Mutating a minibinder against cytochrome c

The target is cytochrome c from Pseudomonadota: MQASLRISVVFCALAAAQIASAQDRSSIGAGAEVYQTHCAACHGERLVNTGSTFDLRRLRADERPRFDKATKEGKGQMPAWGGVLSAEEFDQLWAYVRSKADD

The starting binder is: MSAEERRKQEKALLTVKVLEKWAARLAREAARSPLGREVREVLRELRELRRRAEAGELPSEEILRRERELFAEAFRLFVRYERLEEAANR

Predicted structure:
């Protein structure tokens, strides 16, 4: 009985980890699409910086509020995307940026 | 036309409107620059794209493709404009 219980707990944990990993990859993929449509023209294809704008790969993991403010409200010459992108799309965009981050 | 395609068209139209507002600001800032005519041409094309999108003349993929081309052009002009302003201020 104890071996059966421990096997079941491990199986549930593995299944949850696989689902979370697939959701992360799905979010990164969706974020790449959002990025290509709205960001890549200025910030560079696949986040490869062109030297004319802030290099998004330098954003640290704890800088989500800075990212949110700049993208939703605009900053300097960057358009405000808060009226176009959904909360889910901002999450997806952040996941994509984090997938390529320097840190 | 499907409900999904209609939703995609509406979102693409919102994107064009954001870019049009942005390009209109750049056109005002660059009005006296040698680049002013080129910026105004991009703005005219964004306005025509908006008109056609509002009229339902374009599938969502075409709206998105065209707006990305115009956005990239406007950004290239902005970078050139910024460099001209920096040189003038030296």
């Amino acid at each position: 009985m104890q071996a059966s219980l421990r096997i079941s707990v491990v199986f549930c944990a593995l299944a949850a980890a696989q689902i979370a990993s697939a959701q992360d990859r799905s979010s990164i993929g969706a974020g790449a699409e959002v990025y290509q449509t709205h960001c890549a023209a200025c910030h560079g294809e696949r986040l490869v910086n062109t030297g004319s704008t802030f290099d998004l790969r330098r954003l640290r993991a704890d800088e989500r509020p800075r990212f949110d403010k700049a993208t939703k409200e605009g900053k300097g010459q960057m358009p405000a995307w808060g009226g176009v992108l959904s909360a889910e799309e901002f999450d997806q965009l952040w996941a994509y940026v984090r997938s390529k981050a320097d840190d | 036309m499907s409900a999904e395609e209609r939703r995609k068209q509406e979102k693409a139209l919102l994107t064009v409107k954001v870019l049009e507002k942005w390009a209109a600001r750049l056109a005002r800032e660059a009005a006296r620059s040698p680049l002013g005519r080129e910026v105004r041409e991009v703005l005219r094309e964004l306005r025509e794209l908006r008109r056609r999108a509002e009229a339902g003349e374009l599938p969502s993929e075409e709206i998105l493709r065209r707006e990305r081309e115009l956005f990239a052009e406007a950004f290239r002009l902005f970078v050139r404009y910024e460099r001209l302003e920096e040189a003038a201020n030296r």

All structures and binding effects described here are computed, not measured.

The first variant changes binder Glu29 to Gln in helix 1 and Phe78 to Leu in helix 3. Glu29 grazes target Gln77, and Phe78 rests against it. Applied to the starting sequence, the pair is predicted to favor binding, and the variant becomes the parent sequence. Leu78 keeps its contact, while Gln29 hydrogen-bonds to Gln77, perhaps because an amide can donate as well as accept. Binder Leu14 picks up target Val84 as Lys11 leaves it, and binder Arg25 loses its hydrogen bond to the target's Gly76 backbone.

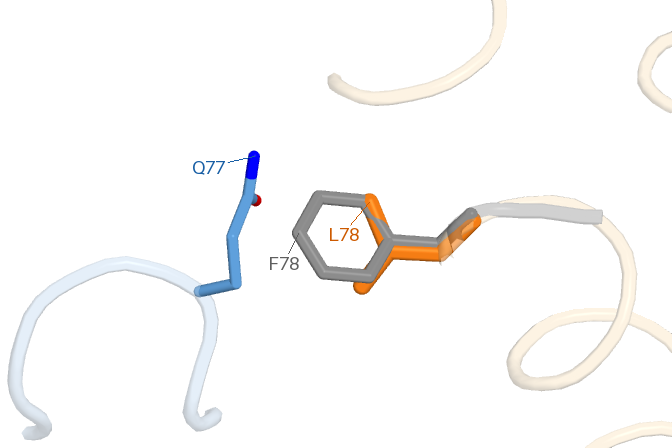
Phe78 to Leu beside target Gln77, with the old side chain gray, the new one orange and target residues blue. Only one of the repeated predictions is pictured each time, with dashes for its possible hydrogen bonds; some don't hold up in repeat predictions, and the text doesn't count them.

Next come Arg68 to Asn and Phe75 to Gln, both in helix 3. Arg68 lies against target Thr37, and Phe75 covers target Cys42 and Thr53. The predicted verdict is a large loss, and the parent sequence stays. No reliable complex emerges. Shortening one side chain and making the other polar probably removes useful packing.

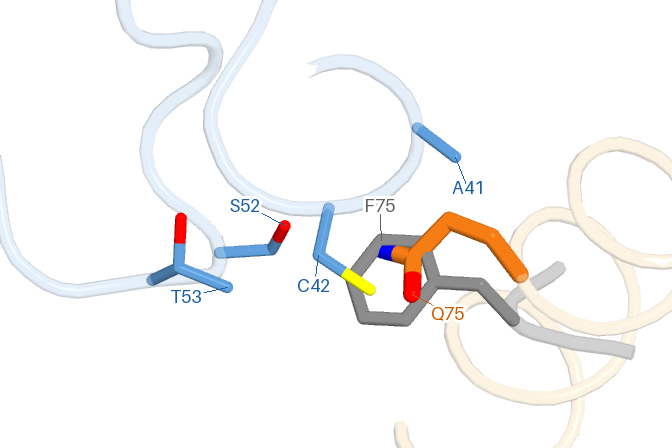
Phe75 to Gln near target Ala41, Cys42, Ser52 and Thr53.

In helix 1, Glu10 to Ala alters a residue with no lasting target contact, and Leu19 to Ile alters one that leans on target Trp81. Predicted recognition improves over the parent sequence, and both mutations carry forward. Ile19 still meets Trp81 and Ala10 stays clear. Binder Phe75 gains target Ser52, while binder Val18 loses target Val84. These small shifts do not readily explain the gain.

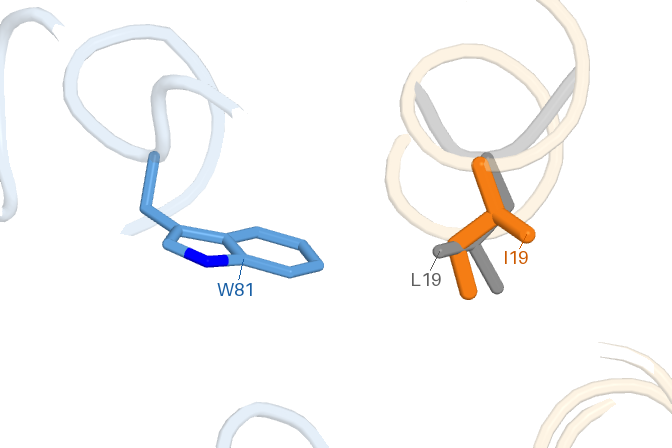
Leu19 to Ile beside target Trp81.

Leu14 to Gln in helix 1 is paired with Phe71 to Glu in helix 3. Leu14 now only skims target Gly83 and Val84, whereas Phe71 nestles among target Ala41, Cys42, Pro79 and Trp81. The pair is predicted to disfavor binding and is dropped. Gln14 brushes Val84, Glu71 retains only Ala41, and binder Thr15 loses its hydrogen bond to target His38. A carboxylate likely suits this nonpolar patch poorly.

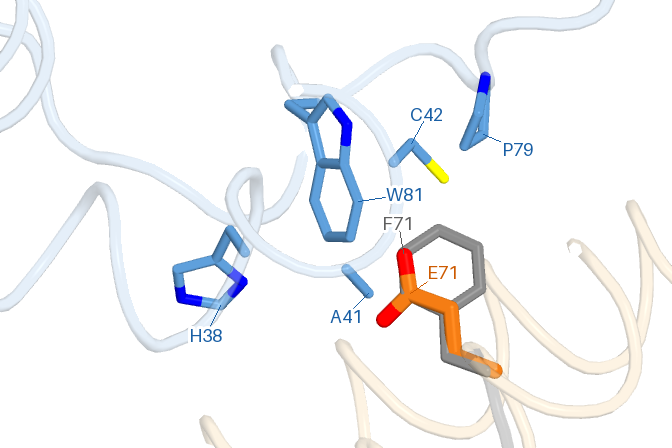
Phe71 to Glu among target His38, Ala41, Cys42, Pro79 and Trp81.

The next variant combines Thr15 to Ile, Arg68 to Gln and Phe71 to Tyr. Thr15, in helix 1, bonds to target His38 and touches Trp81, Arg68 contacts target Gln36 and Thr37, and Phe71 fills its nonpolar patch. The computed verdict is a large loss, so none is kept. Ile15 meets His38 and Val84 but has no hydroxyl for hydrogen bonding, Gln68 hardly reaches Thr37, and Tyr71 loses Ala41. Any of these could contribute.

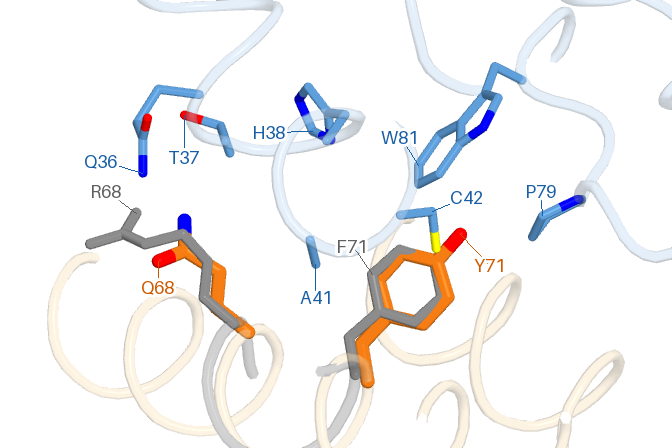
Phe71 to Tyr and Arg68 to Gln near target Thr37, His38, Ala41, Cys42 and Trp81.

Trp22 to Phe in helix 1 comes with Glu67 to Gly and Glu82 to Gln in helix 3. Trp22 hydrogen-bonds to the backbone of target Gln77 and lies on Pro79, while Glu67 and Glu82 graze target Thr37 and Gln77, respectively. Modelled recognition improves, making this the parent sequence. Phe22 only skims Gln77 and Pro79, Gly67 has no stable contact, and Gln82 remains marginal. Binder Val18 gains Pro79 and binder Leu64 gains Thr37. Closer seating or the removal of two negative charges may outweigh the lost bond.

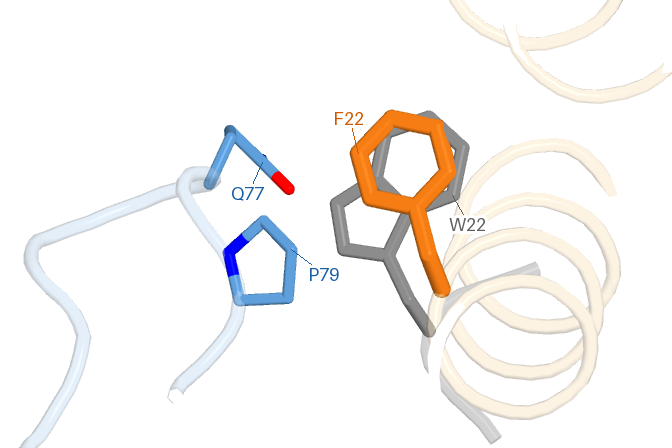
Trp22 to Phe beside target Gln77 and Pro79.

Lys11 to Ala is tried with Phe71 to Met. Lys11, in helix 1, forms a salt bridge with target Glu89, and Phe71 contacts target Ala41, Cys42 and Trp81. Together they are predicted to disfavor binding strongly, and both are discarded. Ala11 loses touch with the target, Met71 merely brushes Ala41 and Cys42, and binder Thr15 leaves Trp81. The missing charge pair is a plausible cause, though this variant cannot separate the mutations.

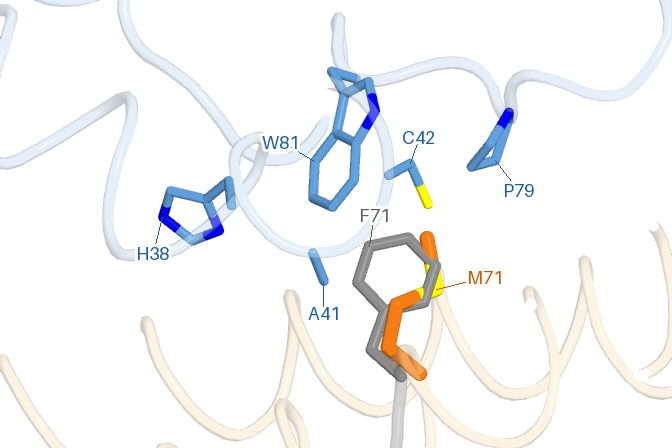
Phe71 to Met among target His38, Ala41, Cys42, Pro79 and Trp81.

Leu14 to Ile, Gln29 to Glu and Arg83 to Ile follow. Leu14 sits against target Val84, Gln29 bonds to target Gln77, and Arg83, in helix 3, grazes target Ser52. The predicted verdict is a loss, leaving the parent sequence in place. Ile14 keeps Val84, Ile83 makes no lasting contact, and Glu29 gives up the hydrogen bond. Binder Thr15 also loses its packing against target His38. The result fits a preference for the amide at 29 without isolating it.

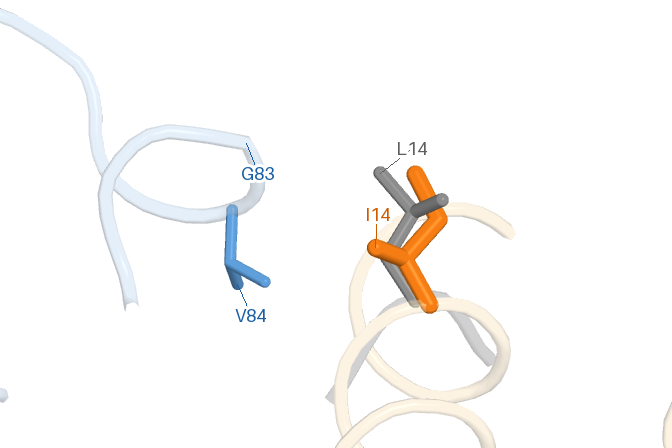
Leu14 to Ile beside target Gly83 and Val84.

At the binder's C-terminal end, the mutations are Gln82 to Met, Glu86 to Ala and Arg90 to Gln. Of the old residues, only Gln82 reaches the target, lightly, at Gln77. Predicted recognition about equals that of the parent sequence, which is retained. None of the new side chains engages the target. Gln29's hydrogen bond also disappears, suggesting that it is not indispensable.

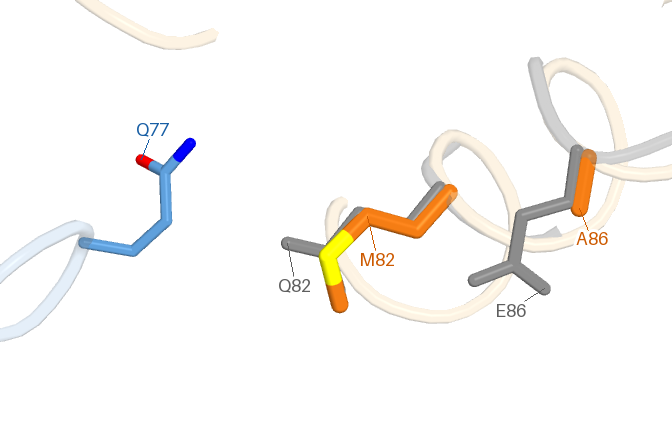
Gln82 to Met and Glu86 to Ala, shown with target Gln77.

Arg68 to Tyr and Phe75 to Tyr replace the residues resting on target Thr37 and on target Cys42, Ser52 and Thr53, respectively. The pair is predicted to disfavor binding strongly and is rejected. Tyr68 packs against and hydrogen-bonds to both Thr37 and His38, but Tyr75 loses Ser52. Binder Thr15 loses its His38 bond and Trp81 contact, and binder Leu14 leaves target Val84. The ring at 68 may win its contacts at the expense of helix 1.

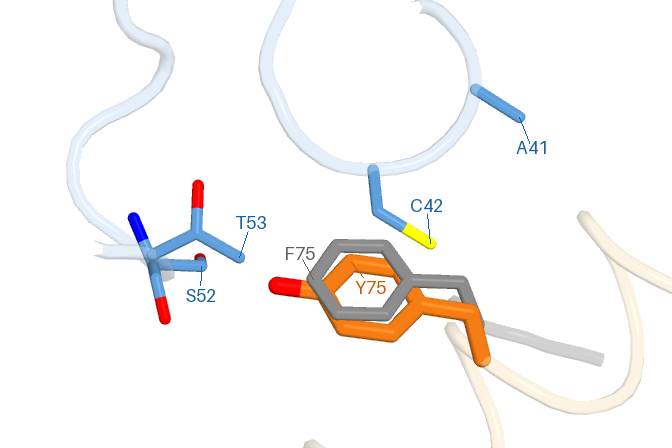
Phe75 to Tyr near target Ala41, Cys42, Ser52 and Thr53.

Back in helix 1, Ile19 to Asp is paired with Gln29 to Ser. Ile19 now lightly touches target Trp81, and Gln29 bonds to target Gln77. The computed verdict is a large loss, and the parent sequence stands. The complex cannot be placed with confidence. Aspartate may be both a poor neighbor for Trp81 and a poor helix former, and serine is probably too short to reach Gln77.

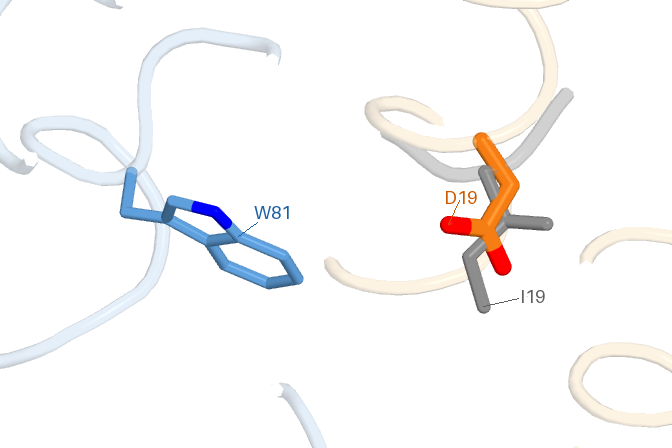
Ile19 to Asp beside target Trp81.

Phe71 to Met returns, now with Leu26 to Val. Leu26, in helix 1, has no regular target contact, while Phe71 touches target Ala41, Cys42 and Trp81. Predicted recognition is about level with the parent sequence, so the variant is not adopted. Val26 stays off the target, and Met71 settles against His38 and Ala41. This flexible, nonpolar side chain appears tolerable, which points to Lys11 to Ala as the likelier cause of the earlier large loss with Met71.

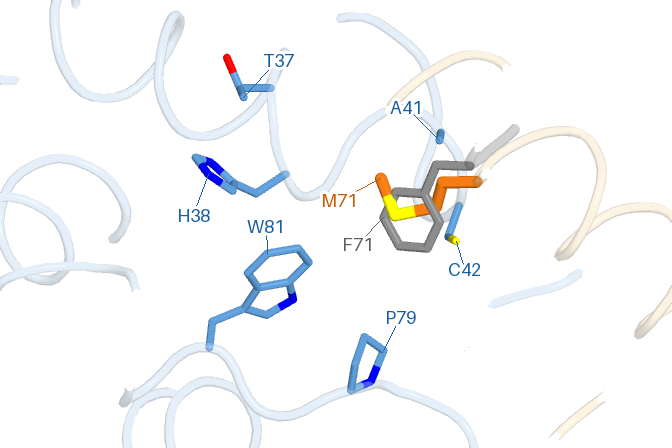
Phe71 to Met near target Thr37, His38, Ala41, Cys42, Pro79 and Trp81.

In helix 3, Leu78 to Trp and Val79 to Ala change residues that rest on target Gln77 and graze target Ser52, respectively. The mutations are predicted to disfavor binding and are set aside. Both contacts persist, and binder Phe22 gains Gln77, so the contacts leave the loss unexplained. Along with the earlier Phe78 to Leu, it hints that a large ring offers no advantage here.

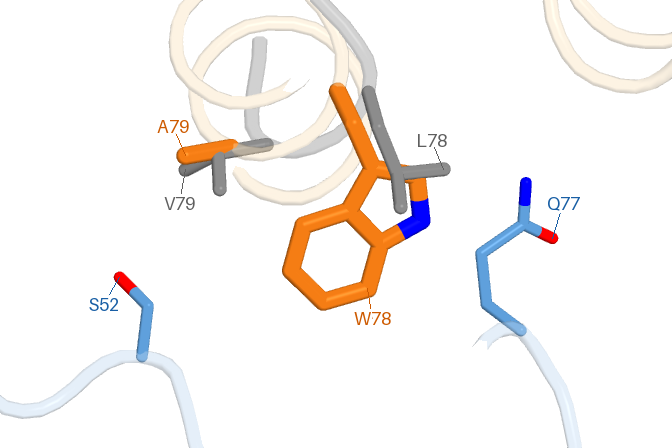
Leu78 to Trp and Val79 to Ala beside target Ser52 and Gln77.

Arg25 to Asn in helix 1 accompanies Arg68 to Phe. Arg25 skims target Gly76 and Gln77, and Arg68 lies against target Thr37. The predicted verdict is a large loss, and neither is kept. Asn25 falls out of contact, while Phe68 spreads over Thr37, His38 and Trp81. Binder Thr15 loses its bond and packing with His38, and binder Leu14 loses target Val84. As with tyrosine, a ring at 68 seems to compete with Thr15.

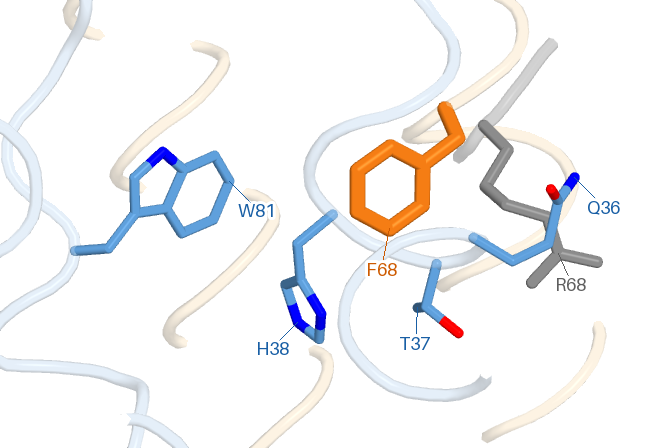
Arg68 to Phe near target Gln36, Thr37, His38 and Trp81.

Phe71 to Lys and Phe75 to Glu replace the neighboring helix 3 rings that together cover target Ala41, Cys42, Ser52, Thr53 and Trp81. Modelled recognition is far poorer than in the parent sequence, which remains. No dependable binding arrangement is found. Burying two charges against this uncharged surface would probably cost favorable interactions with water and return little.

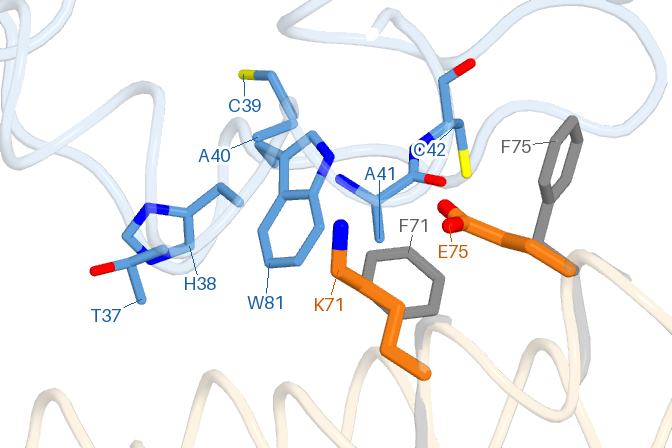
Phe71 to Lys and Phe75 to Glu, overlaid on the parent sequence's pose near target His38, Ala41, Cys42 and Trp81.

Leu14 to Phe is combined with Phe75 to Ile. Leu14 contacts target Val84, and Phe75 spans target Cys42, Ser52 and Thr53. The pair is predicted to disfavor binding strongly and is dropped. The binder's placement is uncertain, although both residues remain hydrophobic. Shape may be the issue, with Phe14 crowding Val84 or branched Ile75 failing to replace a flat ring.

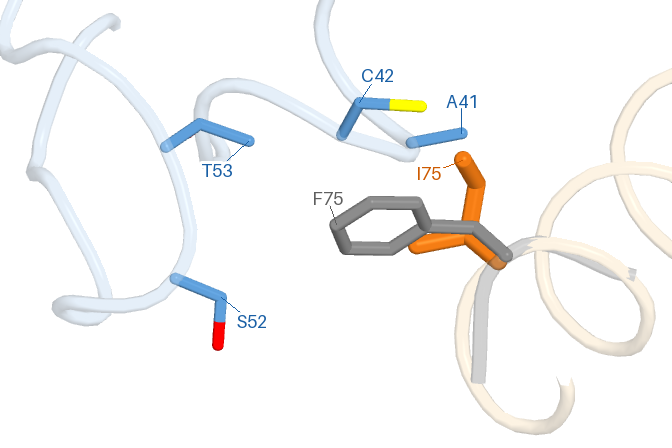
Phe75 to Ile, overlaid on the parent sequence's pose near target Ala41, Cys42, Ser52 and Thr53.

Lys11 to His and Arg68 to Glu alter the binder's partners for target Glu89 and Thr37, respectively. The computed verdict is a large loss, so the parent sequence is unchanged. Again no trustworthy complex forms. Histidine, shorter than lysine and mostly neutral, is unlikely to sustain the salt bridge, and glutamate has neither the reach nor the positive charge of arginine.

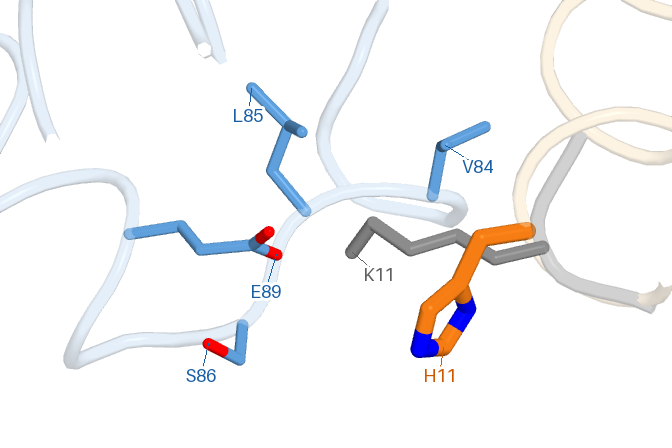
Lys11 to His, overlaid on the parent sequence's pose near target Val84, Leu85, Ser86 and Glu89.

Another variant carries Lys11 to Gly, Phe71 to Met and Ala72 to Gly. Lys11 pairs with target Glu89, Phe71 fills its patch, and Ala72, in helix 3, grazes target Ala41. Predicted recognition is far poorer, and the variant is discarded. Gly11 loses the salt bridge, Met71 touches Cys42 and Trp81, and Gly72 still skims Ala41. Binder Thr15 loses its His38 bond and Trp81 contact. Since Met71 is tolerated elsewhere, losing Lys11 is the likelier problem, possibly compounded by glycines loosening the helices.

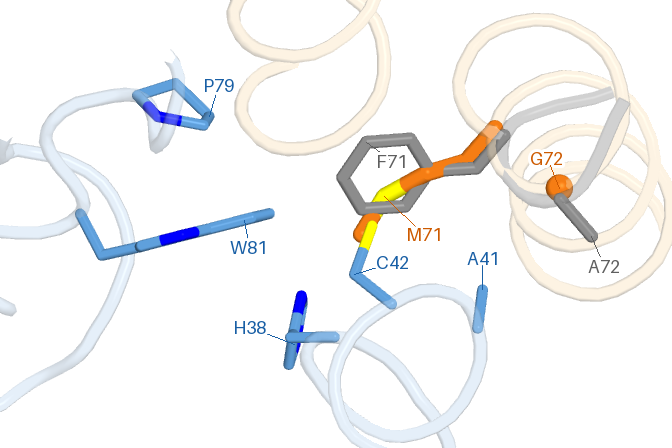
Phe71 to Met and Ala72 to Gly near target His38, Ala41, Cys42, Pro79 and Trp81.

The best design carries Glu10 to Ala, Leu19 to Ile, Trp22 to Phe, Glu29 to Gln, Glu67 to Gly, Phe78 to Leu and Glu82 to Gln. It is predicted to bind far better than the start, with a confidently modelled interface.

Its sequence is: MSAEERRKQAKALLTVKVIEKFAARLARQAARSPLGREVREVLRELRELRRRAEAGELPSEEILRRGRELFAEAFRLLVRYQRLEEAANR

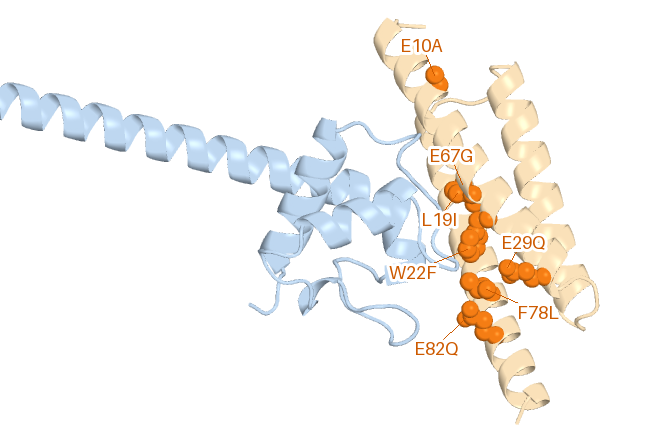
The whole final complex, with the target pale blue, the binder pale orange and side chains that differ from the start as orange spheres.

Although no mutation is tested alone, the predictions favor a nonpolar center on binder helix 3. That means phenylalanine at 75 over target Cys42, Ser52 and Thr53, and phenylalanine, or possibly methionine, at 71 by target Ala41 and Trp81. Arginine is preferred at 68, where it joins Leu64 against target Thr37. Every variant replacing Phe75 or Arg68 fares far worse in the models.

On helix 1, the predictions favor a long, positive lysine at 11 for target Glu89 and a small hydroxyl-bearing threonine at 15 for target His38. Aliphatic residues at 14, 18 and 19 suit the target's Val84, Pro79 and Trp81. Target Gln77 pairs well with an amide at binder position 29 and leucine at 78.

The predictions argue against charges at 19, 71 or 75, against giving up Lys11, and against rings at 68, whose added contacts coincide with the loss of Thr15's hydrogen bond to His38.